# A minibinder interface on a naphthoquinone methyltransferase

The starting design was a 67-residue helical minibinder, modelled against 2-heptaprenyl-1,4-naphthoquinone methyltransferase from Pseudonocardiaceae. It met the target mainly through its second and third helices and the loop between them. All structures and effects described here were computed from a model, and although plausible, none was confirmed by measurement.

Target sequence: MSTGPGPHPRTQDDAVWVEAMTEAYARCLEGPVFAPFAAELARRVAEHRPSRVLEVAAGTGVLTRALLDALPGVEVLATDLNPAMVAHGRRHEPRARWVAAAADRLPAADGTVDVVCCGFGVMFFPDRVAAHAESLRVLAPGGRTVLSTWDTIDTHTWASALVAGLQGVFGPEVPSFLTTVPHGYHDPARIRADLQDARGPAGDRPRRFDGIRIDRVVLDGHARSAAVVAEGFCTGTPLRARIAGRADPATTVRTVAAAMTRILGPGPVTAPMAAHLVEATST

Starting binder sequence: MKKLTFEEFIKKAKEDDNPTEEQIKRTRAYFDIFDDNKDGKLTIPELIFIALYYGGFLSDKSIKKLR

Predicted structure:
């Protein structure tokens, strides 16, 4: 225990809520939503043949695992702001080191990391330029940042169907959270500007990012049913807290699952998802 | 549906928690992100979530008092 009441809840309600959220994310969303991009990000990272990779916003470890599988002998330091995610990752992917950390205060010394990578975390950062500056601090000269962000919500088959289902529960008062946060950081000009604005530590020639490349990629997710993905989003993401404040969770999951099934069809679903895969080089 | 301002929430949490200045600043940043209608208030489940998940604090005692 490092500080305060962190990842070790003392009541059954809080432990069950936190563990249930993490478990639902891993069971329901890792495969259909994140795994295709984790594989592609790991492939792009592997092209640089890094010895040391620092992962930001590692979550339950889908990209962490892809990195370790793609790069025999690599050292991976997986970080997440949430200590419960770190505890989960430590149990399920012990080949990596796991540390709780904010993206703007990374647990690595200056210039010691070959790649900093972040799969779909940057959309949630309150200060992206500060996070990129911290990446520049830990990166060796010539090191790379490799990250992904979602494109607009209408380009994400699961998320657009989810919003339609949530409209069935909340009507015109459906929260805009999905559009404004996970799908609100999709403009390549903003993504580029945030990287361009970042500076490493002060000195004669502060490091910066060069060679910024932004590729829009469409990959397919696969799920045995839309209902699995509905459960994952409604119970395994920050949407869980949004629902709990507004509606009965079990009823909401059932209503959303039914709506997504009508939209996407019964049985197995192949769902295209668009994202920006971003790479830049530290000077 | 019970909602609090960030200030009301932090005052209540400090009765039984001692979050650092950094934890408070980070929790405020996520409060602002989650306040999508910009009314300056979040529901109790949302506040518990951002404090636990992003802020790294909030005791069981504070959670019980909030509920």
């Amino acid at each position: 225990m490092s500080t305060g009441p962190g990842p070790h809840p003392r009541t059954q309600d809080d432990a069950v809520w936190v563990e249930a959220m993490t478990e639902a994310y891993a069971r329901c969303l890792e495969g259909p939503v994140f795994a295709p991009f984790a594989a592609e990000l790991a492939r792009r990272v592997a092209e640089h043949r890094p010895s040391r990779v620092l992962e930001v916003a590692a979550g339950t470890g889908v990209l962490t695992r892809a990195l370790l599988d793609a790069l025999p002998g690599v050292e991976v330091l997986a970080t997440d702001l949430n200590p419960a995610m770190v505890a989960h990752g430590r149990r399920h992917e012990p080949r990596a080191r796991w540390v709780a950390a904010a993206a703007d205060r990374l647990p690595a010394a200056d210039g010691t990391v070959d790649v900093v990578c972040c799969g779909f975390g940057v959309m949630f950062f309150p200060d992206r330029v500060a996070a990129h500056a911290e990446s520049l601090r830990v990166l060796a000269p010539g090191g790379r940042t490799v990250l992904s962000t979602w494109d607009t919500i209408d380009t994400h088959t699961w998320a657009s169907a989810l919003v339609a289902g949530l409209q069935g529960v909340f009507g015109p008062e459906v929260p805009s959270f999905l559009t404004t946060v996970p799908h609100g950081y999709h403009d390549p000009a903003r993504i580029r500007a945030d990287l361009q604005d970042a500076r490493g530590p002060a000195g004669d020639r502060p490091r910066r990012f060069d060679g910024i490349r932004i590729d829009r990629v469409v990959l397919d997710g696969h799920a045995r049913s839309a209902a699995v993905v509905a459960e994952g989003f409604c119970t395994g993401t920050p949407l869980r807290a949004r629902i709990a404040g507004r509606a009965d969770p079990a009823t909401t999951v059932r209503t959303v699952a039914a709506a997504m099934t009508r939209i996407l069809g019964p049985g197995p679903v192949t769902a295209p998802m668009a994202a920006h895969l971003v790479e830049a080089t530290s000077t | 549906m019970k909602k609090l301002t960030f200030e009301e929430f932090i005052k209540k949490a400090k009765e039984d928690d001692n979050p650092t200045e950094e934890q408070i600043k980070r929790t405020r940043a996520y409060f602002d992100i989650f306040d999508d209608n910009k009314d300056g208030k979040l529901t109790i489940p949302e506040l518990i979530f951002i404090a636990l998940y992003y802020g790294g604090f909030l005791s069981d005692k504070s959670i019980k008092k909030l509920r």

Along binder helix 2, Glu22 formed a salt bridge with target Arg105, while Arg26, Ala29, Tyr30 and Ile33 covered a nonpolar surface made by target Leu81, Pro126 and Val181. Binder Phe34, Asp36 and Glu46 converged on target Arg242. In helix 3, binder Phe49 and Tyr53 lay against a patch that included target Trp17, Met21 and Met85. Helix 4 reached target Thr11 and Asp14, and the binder's N-terminus rested by target Gly245 and Arg246.

## Helix 2, the Asp36 loop and the N-terminus

Y30F was predicted to weaken binding relative to the starting design. Binder Tyr30 had rested its ring against target Leu81 and Pro126 and formed a hydrogen bond to the backbone of target Phe124. Phenylalanine kept the ring contacts but, lacking the hydroxyl, lost the bond. A new contact between binder Tyr53 and target Val18 did not compensate, which suggested that the hydroxyl helped anchor helix 2. The change was discarded.

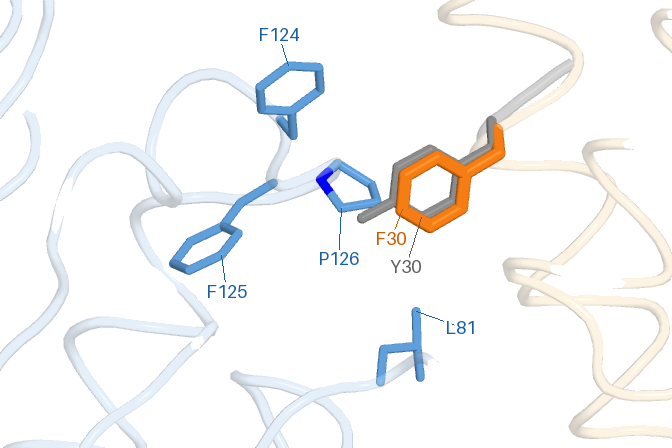
Y30F is shown with the old side chain in gray, the new one in orange, and target Leu81, Phe124, Phe125 and Pro126 in blue. The close-ups each come from a single predicted structure, whose polar contacts are dashed; the text goes by what most predictions agree on, which may be fewer bonds.

After the paired changes D36P and F57A, the modelled complex stayed about as strong as before. Binder Asp36 had made hydrogen bonds to target Ser176 and the backbone of Phe177, along with a salt bridge to target Arg242. Proline gave these up and leaned on target Thr180. Binder Phe57 had no stable contact, and the alanine replacing it only grazed target His8. Elsewhere, binder Asp17 reached target His8, and binder Leu52 met target Arg10 and Trp17. These gains may have offset the lost polar bonds, but the effects of the two changes could not be separated. Neither was kept.

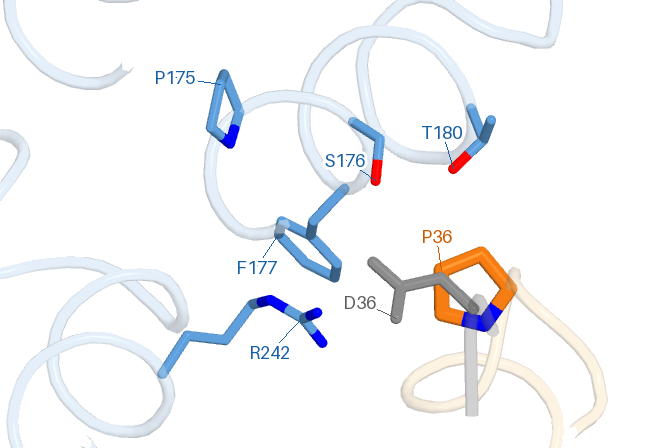
D36P is shown beside target Pro175, Ser176, Phe177, Thr180 and Arg242.

With E22W, the binder was expected to bind about as tightly as the starting design. The salt bridge from binder Glu22 to target Arg105 gave way to a tryptophan lying against the same arginine. Aromatic rings can interact favorably with arginine, so one modest interaction may simply have replaced another. Glu22 was retained.

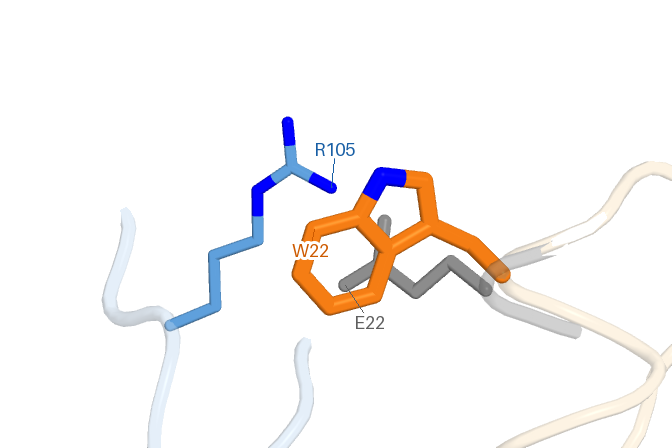
E22W is shown beside target Arg105.

M1Q had essentially no effect on predicted binding. Binder Met1 had touched target Gly245 and Arg246, whereas glutamine reached only Gly245. The methionine's contact with the arginine therefore appeared to contribute little, and the starting design remained the best design so far.

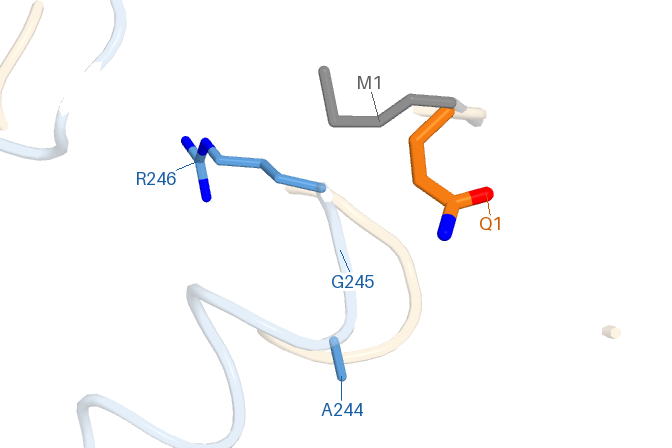
M1Q is shown with target Ala244, Gly245 and Arg246.

Owing to Y30I, the modelled complex weakened greatly. The binder could no longer be placed reliably, so there were no new contacts to compare with those of Tyr30. Isoleucine is shorter than tyrosine, branches near the backbone and has no hydroxyl to offer target Phe124. Because phenylalanine had cost less, the ring against target Leu81 and Pro126 probably mattered in addition to the hydrogen bond. The tyrosine stayed.

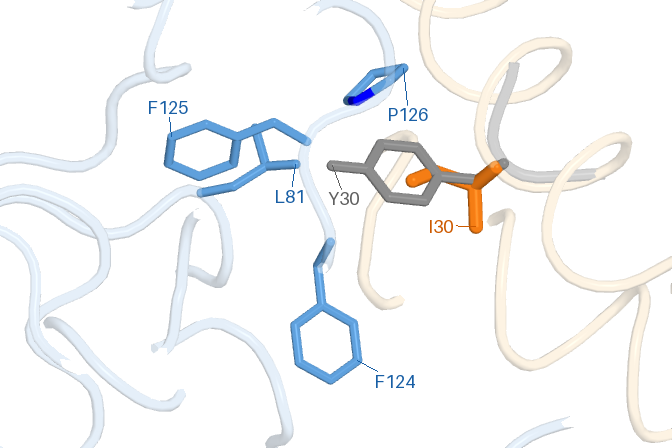
Y30I is shown with target Leu81, Phe124, Phe125 and Pro126.

## Around target Phe177 and Arg242

With F34R, the binder was expected to bind far less tightly. Binder Phe34, in helix 2, had nestled among target Phe177, Pro238 and Arg242, with its backbone hydrogen-bonded to that arginine. The new design had no dependable position on the target. A likely explanation was that it brought a positive charge into a largely nonpolar site, next to another positive charge. The change was dropped.

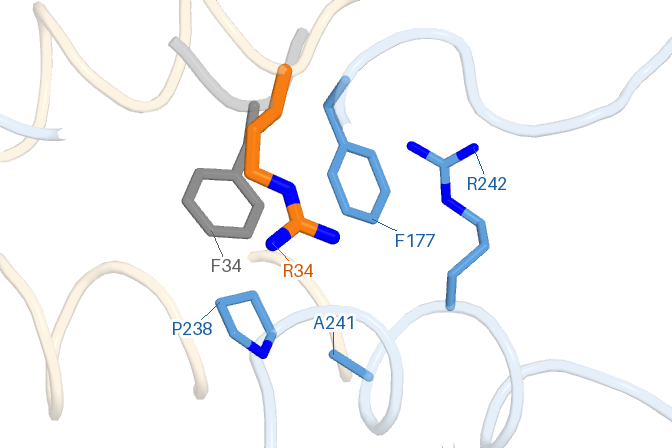
F34R is shown among target Phe177, Pro238, Ala241 and Arg242.

M1L and E46W together weakened predicted binding. Binder Leu1, like the earlier glutamine, touched target Gly245 but not Arg246. In helix 3, binder Glu46 had lain against target Ala241 and formed a salt bridge with Arg242. Tryptophan contacted target Phe177, Pro238 and Ala241 but left the arginine. Target Arg242 also lost its bonds to binder Asp36 and the Phe34 backbone, and binder Pro45 parted from target Ala244. Disruption of the polar network around the arginine was a plausible cause, although neither change was tested alone. Both were discarded.

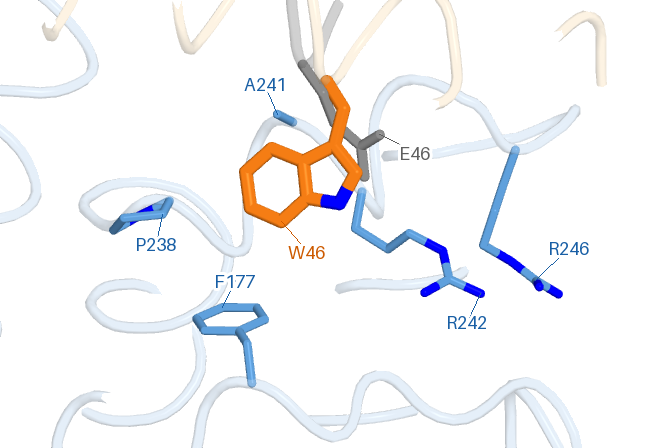
E46W is shown with target Phe177, Pro238, Ala241, Arg242 and Arg246.

After F34W, the computed complex held together about as well as before. Tryptophan preserved the contacts of binder Phe34, including the backbone hydrogen bond to target Arg242. It also reached target Ala241, while binder Glu46 lost its own contact with that residue. The site thus seemed to accept a larger aromatic ring without rewarding it, and Phe34 was retained.

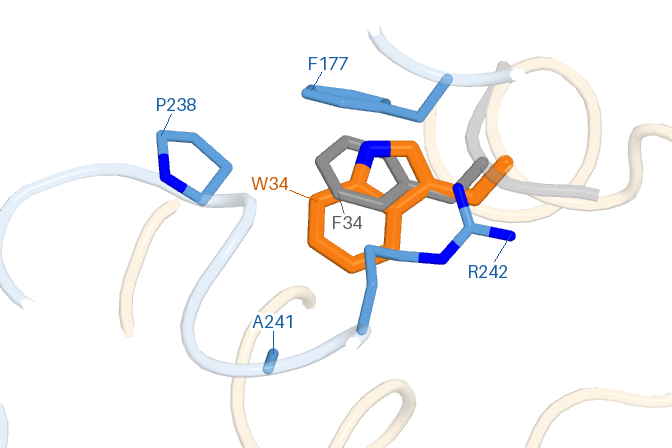
F34W is shown among target Phe177, Pro238, Ala241 and Arg242.

With D36Y, the binder was expected to bind less tightly. Tyrosine lay along target Pro175, Ser176, Phe177 and Thr180, but made none of the aspartate's hydrogen bonds and no salt bridge to target Arg242. The proline design had lost the same bonds at no evident cost, so their loss was probably only part of the explanation. The bulky ring may have suited this loop poorly, or the proline design may have been helped by its added contacts elsewhere. Asp36 stayed.

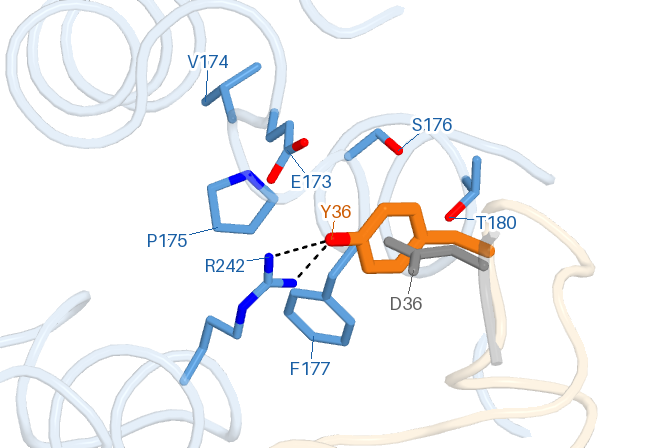
D36Y is shown beside target residues including Pro175, Ser176, Phe177, Thr180 and Arg242.

## Around target Pro126 and Leu81

I33F combined with Y54A was predicted to weaken binding. At binder position 33, phenylalanine kept the isoleucine's contacts with target Pro126 and Val181 and added Phe124 and Phe125. Binder Tyr54 had rested on target Leu81, which alanine scarcely reached. In addition, binder Tyr30 lost its hydrogen bond to target Phe124, and binder Phe34 lost contact with target Pro238. The larger ring may have displaced its neighbors, the removal of Tyr54 may have cost useful packing, or both. The starting design was still the best design so far.

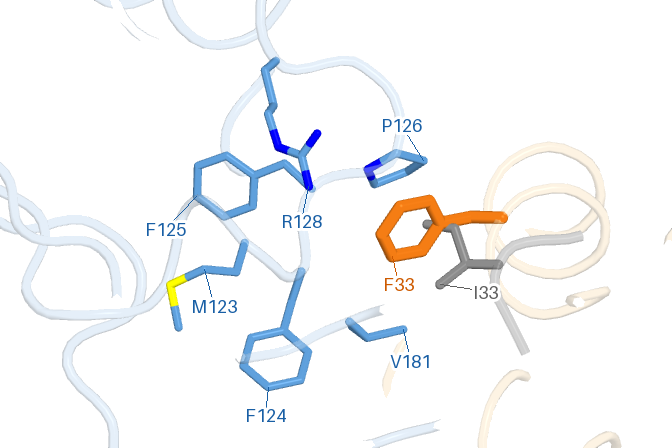
I33F is shown with target residues including Phe124, Phe125, Pro126 and Val181.

Owing to G56I, the modelled complex strengthened. Binder Gly56, in the loop after helix 3, had made no lasting contact with the target. Isoleucine extended to target Asn82 and Pro83, and nearby binder Tyr53 gained a backbone hydrogen bond to that asparagine, although binder Tyr30 lost contact with target Leu81. The new side chain probably covered unused surface, and replacing a flexible glycine may also have steadied the loop. This became the best design so far, and G56I was carried forward.

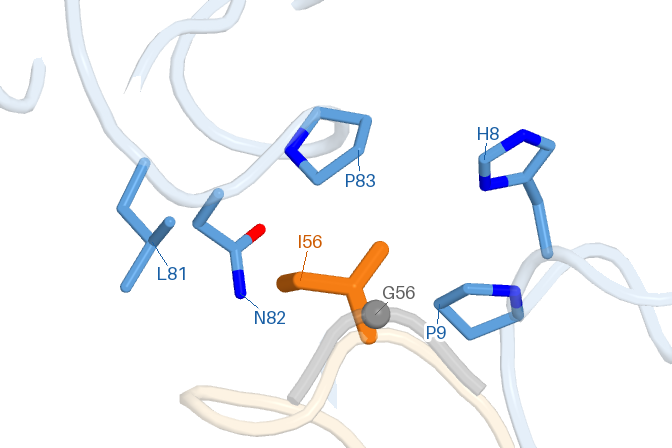
G56I is shown with target His8, Pro9, Leu81, Asn82 and Pro83.

## The periphery of the interface

With K14R added to the G56I design, the binder was expected to bind about as tightly. Binder position 14 lay in helix 1, where neither lysine nor arginine held any persistent contact with the target. Exchanging one positive side chain for another presumably left the interface undisturbed. The change was not kept.

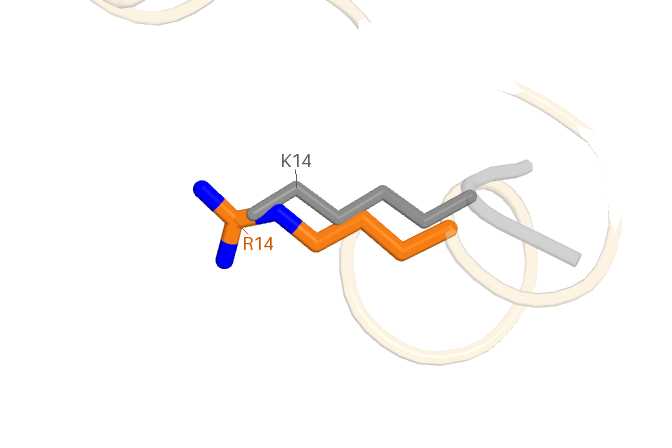
K14R is shown on the binder, with no target residue close enough to be drawn.

R28K made no appreciable difference to predicted binding. Although binder Arg28 belonged to helix 2, it did not engage the target as its neighbors Ala29 and Tyr30 did, and neither did lysine. The result was consistent with a conservative change off the binding face, and the G56I design remained the best design so far.

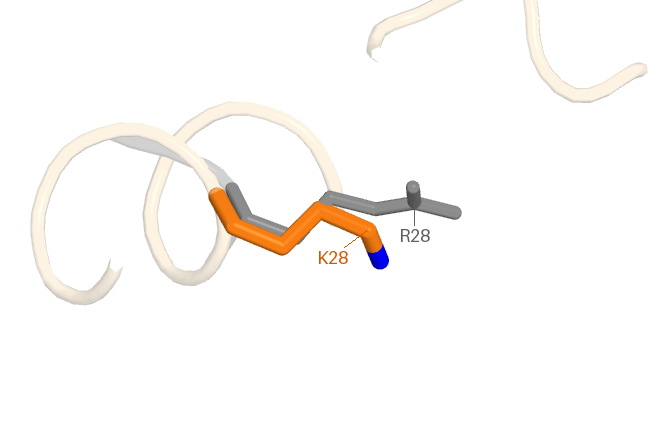
R28K is shown on the binder, with no target residue near enough to appear.

Owing to M1S and K3E together, the complex was predicted to strengthen. In the best design so far, binder Met1 lay against target Gly245, and binder Lys3 had no regular partner on the target. Afterwards, Ser1 only brushed target Gly245, and Glu3 made marginal contact with target Arg246. Such faint contacts did not explain the gain. Replacing a positive charge with a negative one near the target's arginines may have helped, but neither change was isolated. Both were carried forward.

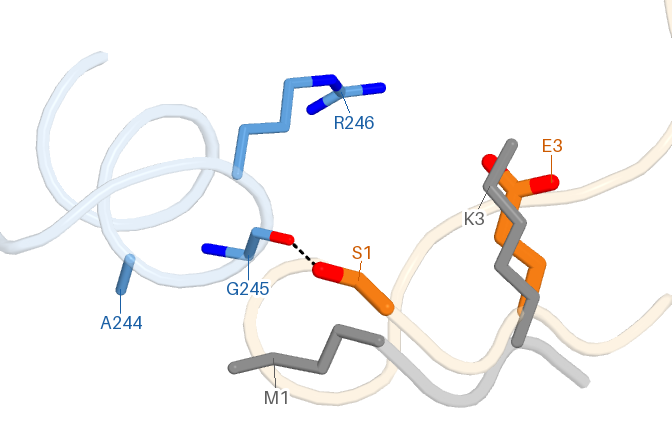
M1S and K3E are shown with target Ala244, Gly245 and Arg246.

## The whole interface

The best design overall carried M1S, K3E and G56I. It was predicted to bind far better than the starting design, and its interface was modelled with confidence. Most of the original contacts persisted. In addition, binder Ile56 rested on target Pro83, binder Leu52 met target Trp17, and binder Glu46 formed salt bridges with target Arg246 as well as Arg242.

Final binder sequence: SKELTFEEFIKKAKEDDNPTEEQIKRTRAYFDIFDDNKDGKLTIPELIFIALYYGIFLSDKSIKKLR

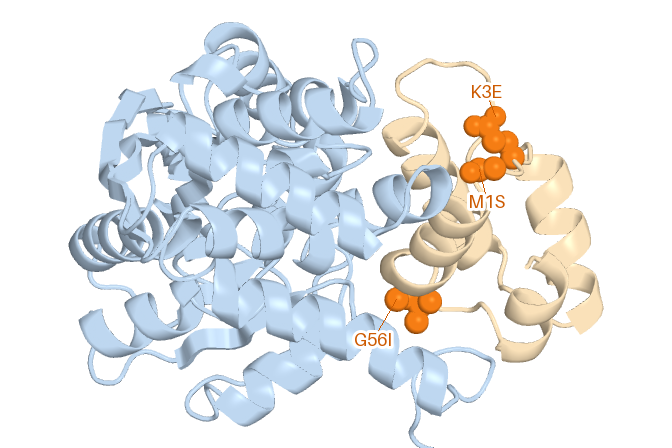
The final complex is shown with the target in pale blue, the binder in pale orange, and the side chains changed by M1S, K3E and G56I as orange spheres.

## What the target wanted from a binder

The predictions favored aromatic anchors on binder helix 2. Position 30 did best as tyrosine, with its ring on target Pro126 and its hydroxyl bonded to the backbone of target Phe124. Position 34 accepted phenylalanine or tryptophan against target Phe177 and Pro238. The best design also kept acidic side chains at binder positions 36 and 46 around target Arg242, although proline at 36 was tolerated alongside F57A. Binder Phe49 and Tyr53 covered the nonpolar patch around target Met21, but were never varied.

Predicted gains came at the edges, from a branched hydrophobic side chain at binder position 56 near target Pro83, and from serine at 1 combined with glutamate at 3 near target Gly245 and Arg246. Binder positions 14, 22 and 28 were indifferent to the changes tried. The predictions argued against removing the hydroxyl or ring at binder position 30, placing arginine at 34 or tyrosine at 36, and combining changes in ways that added bulk while breaking the polar bonds to target Phe124 or Arg242.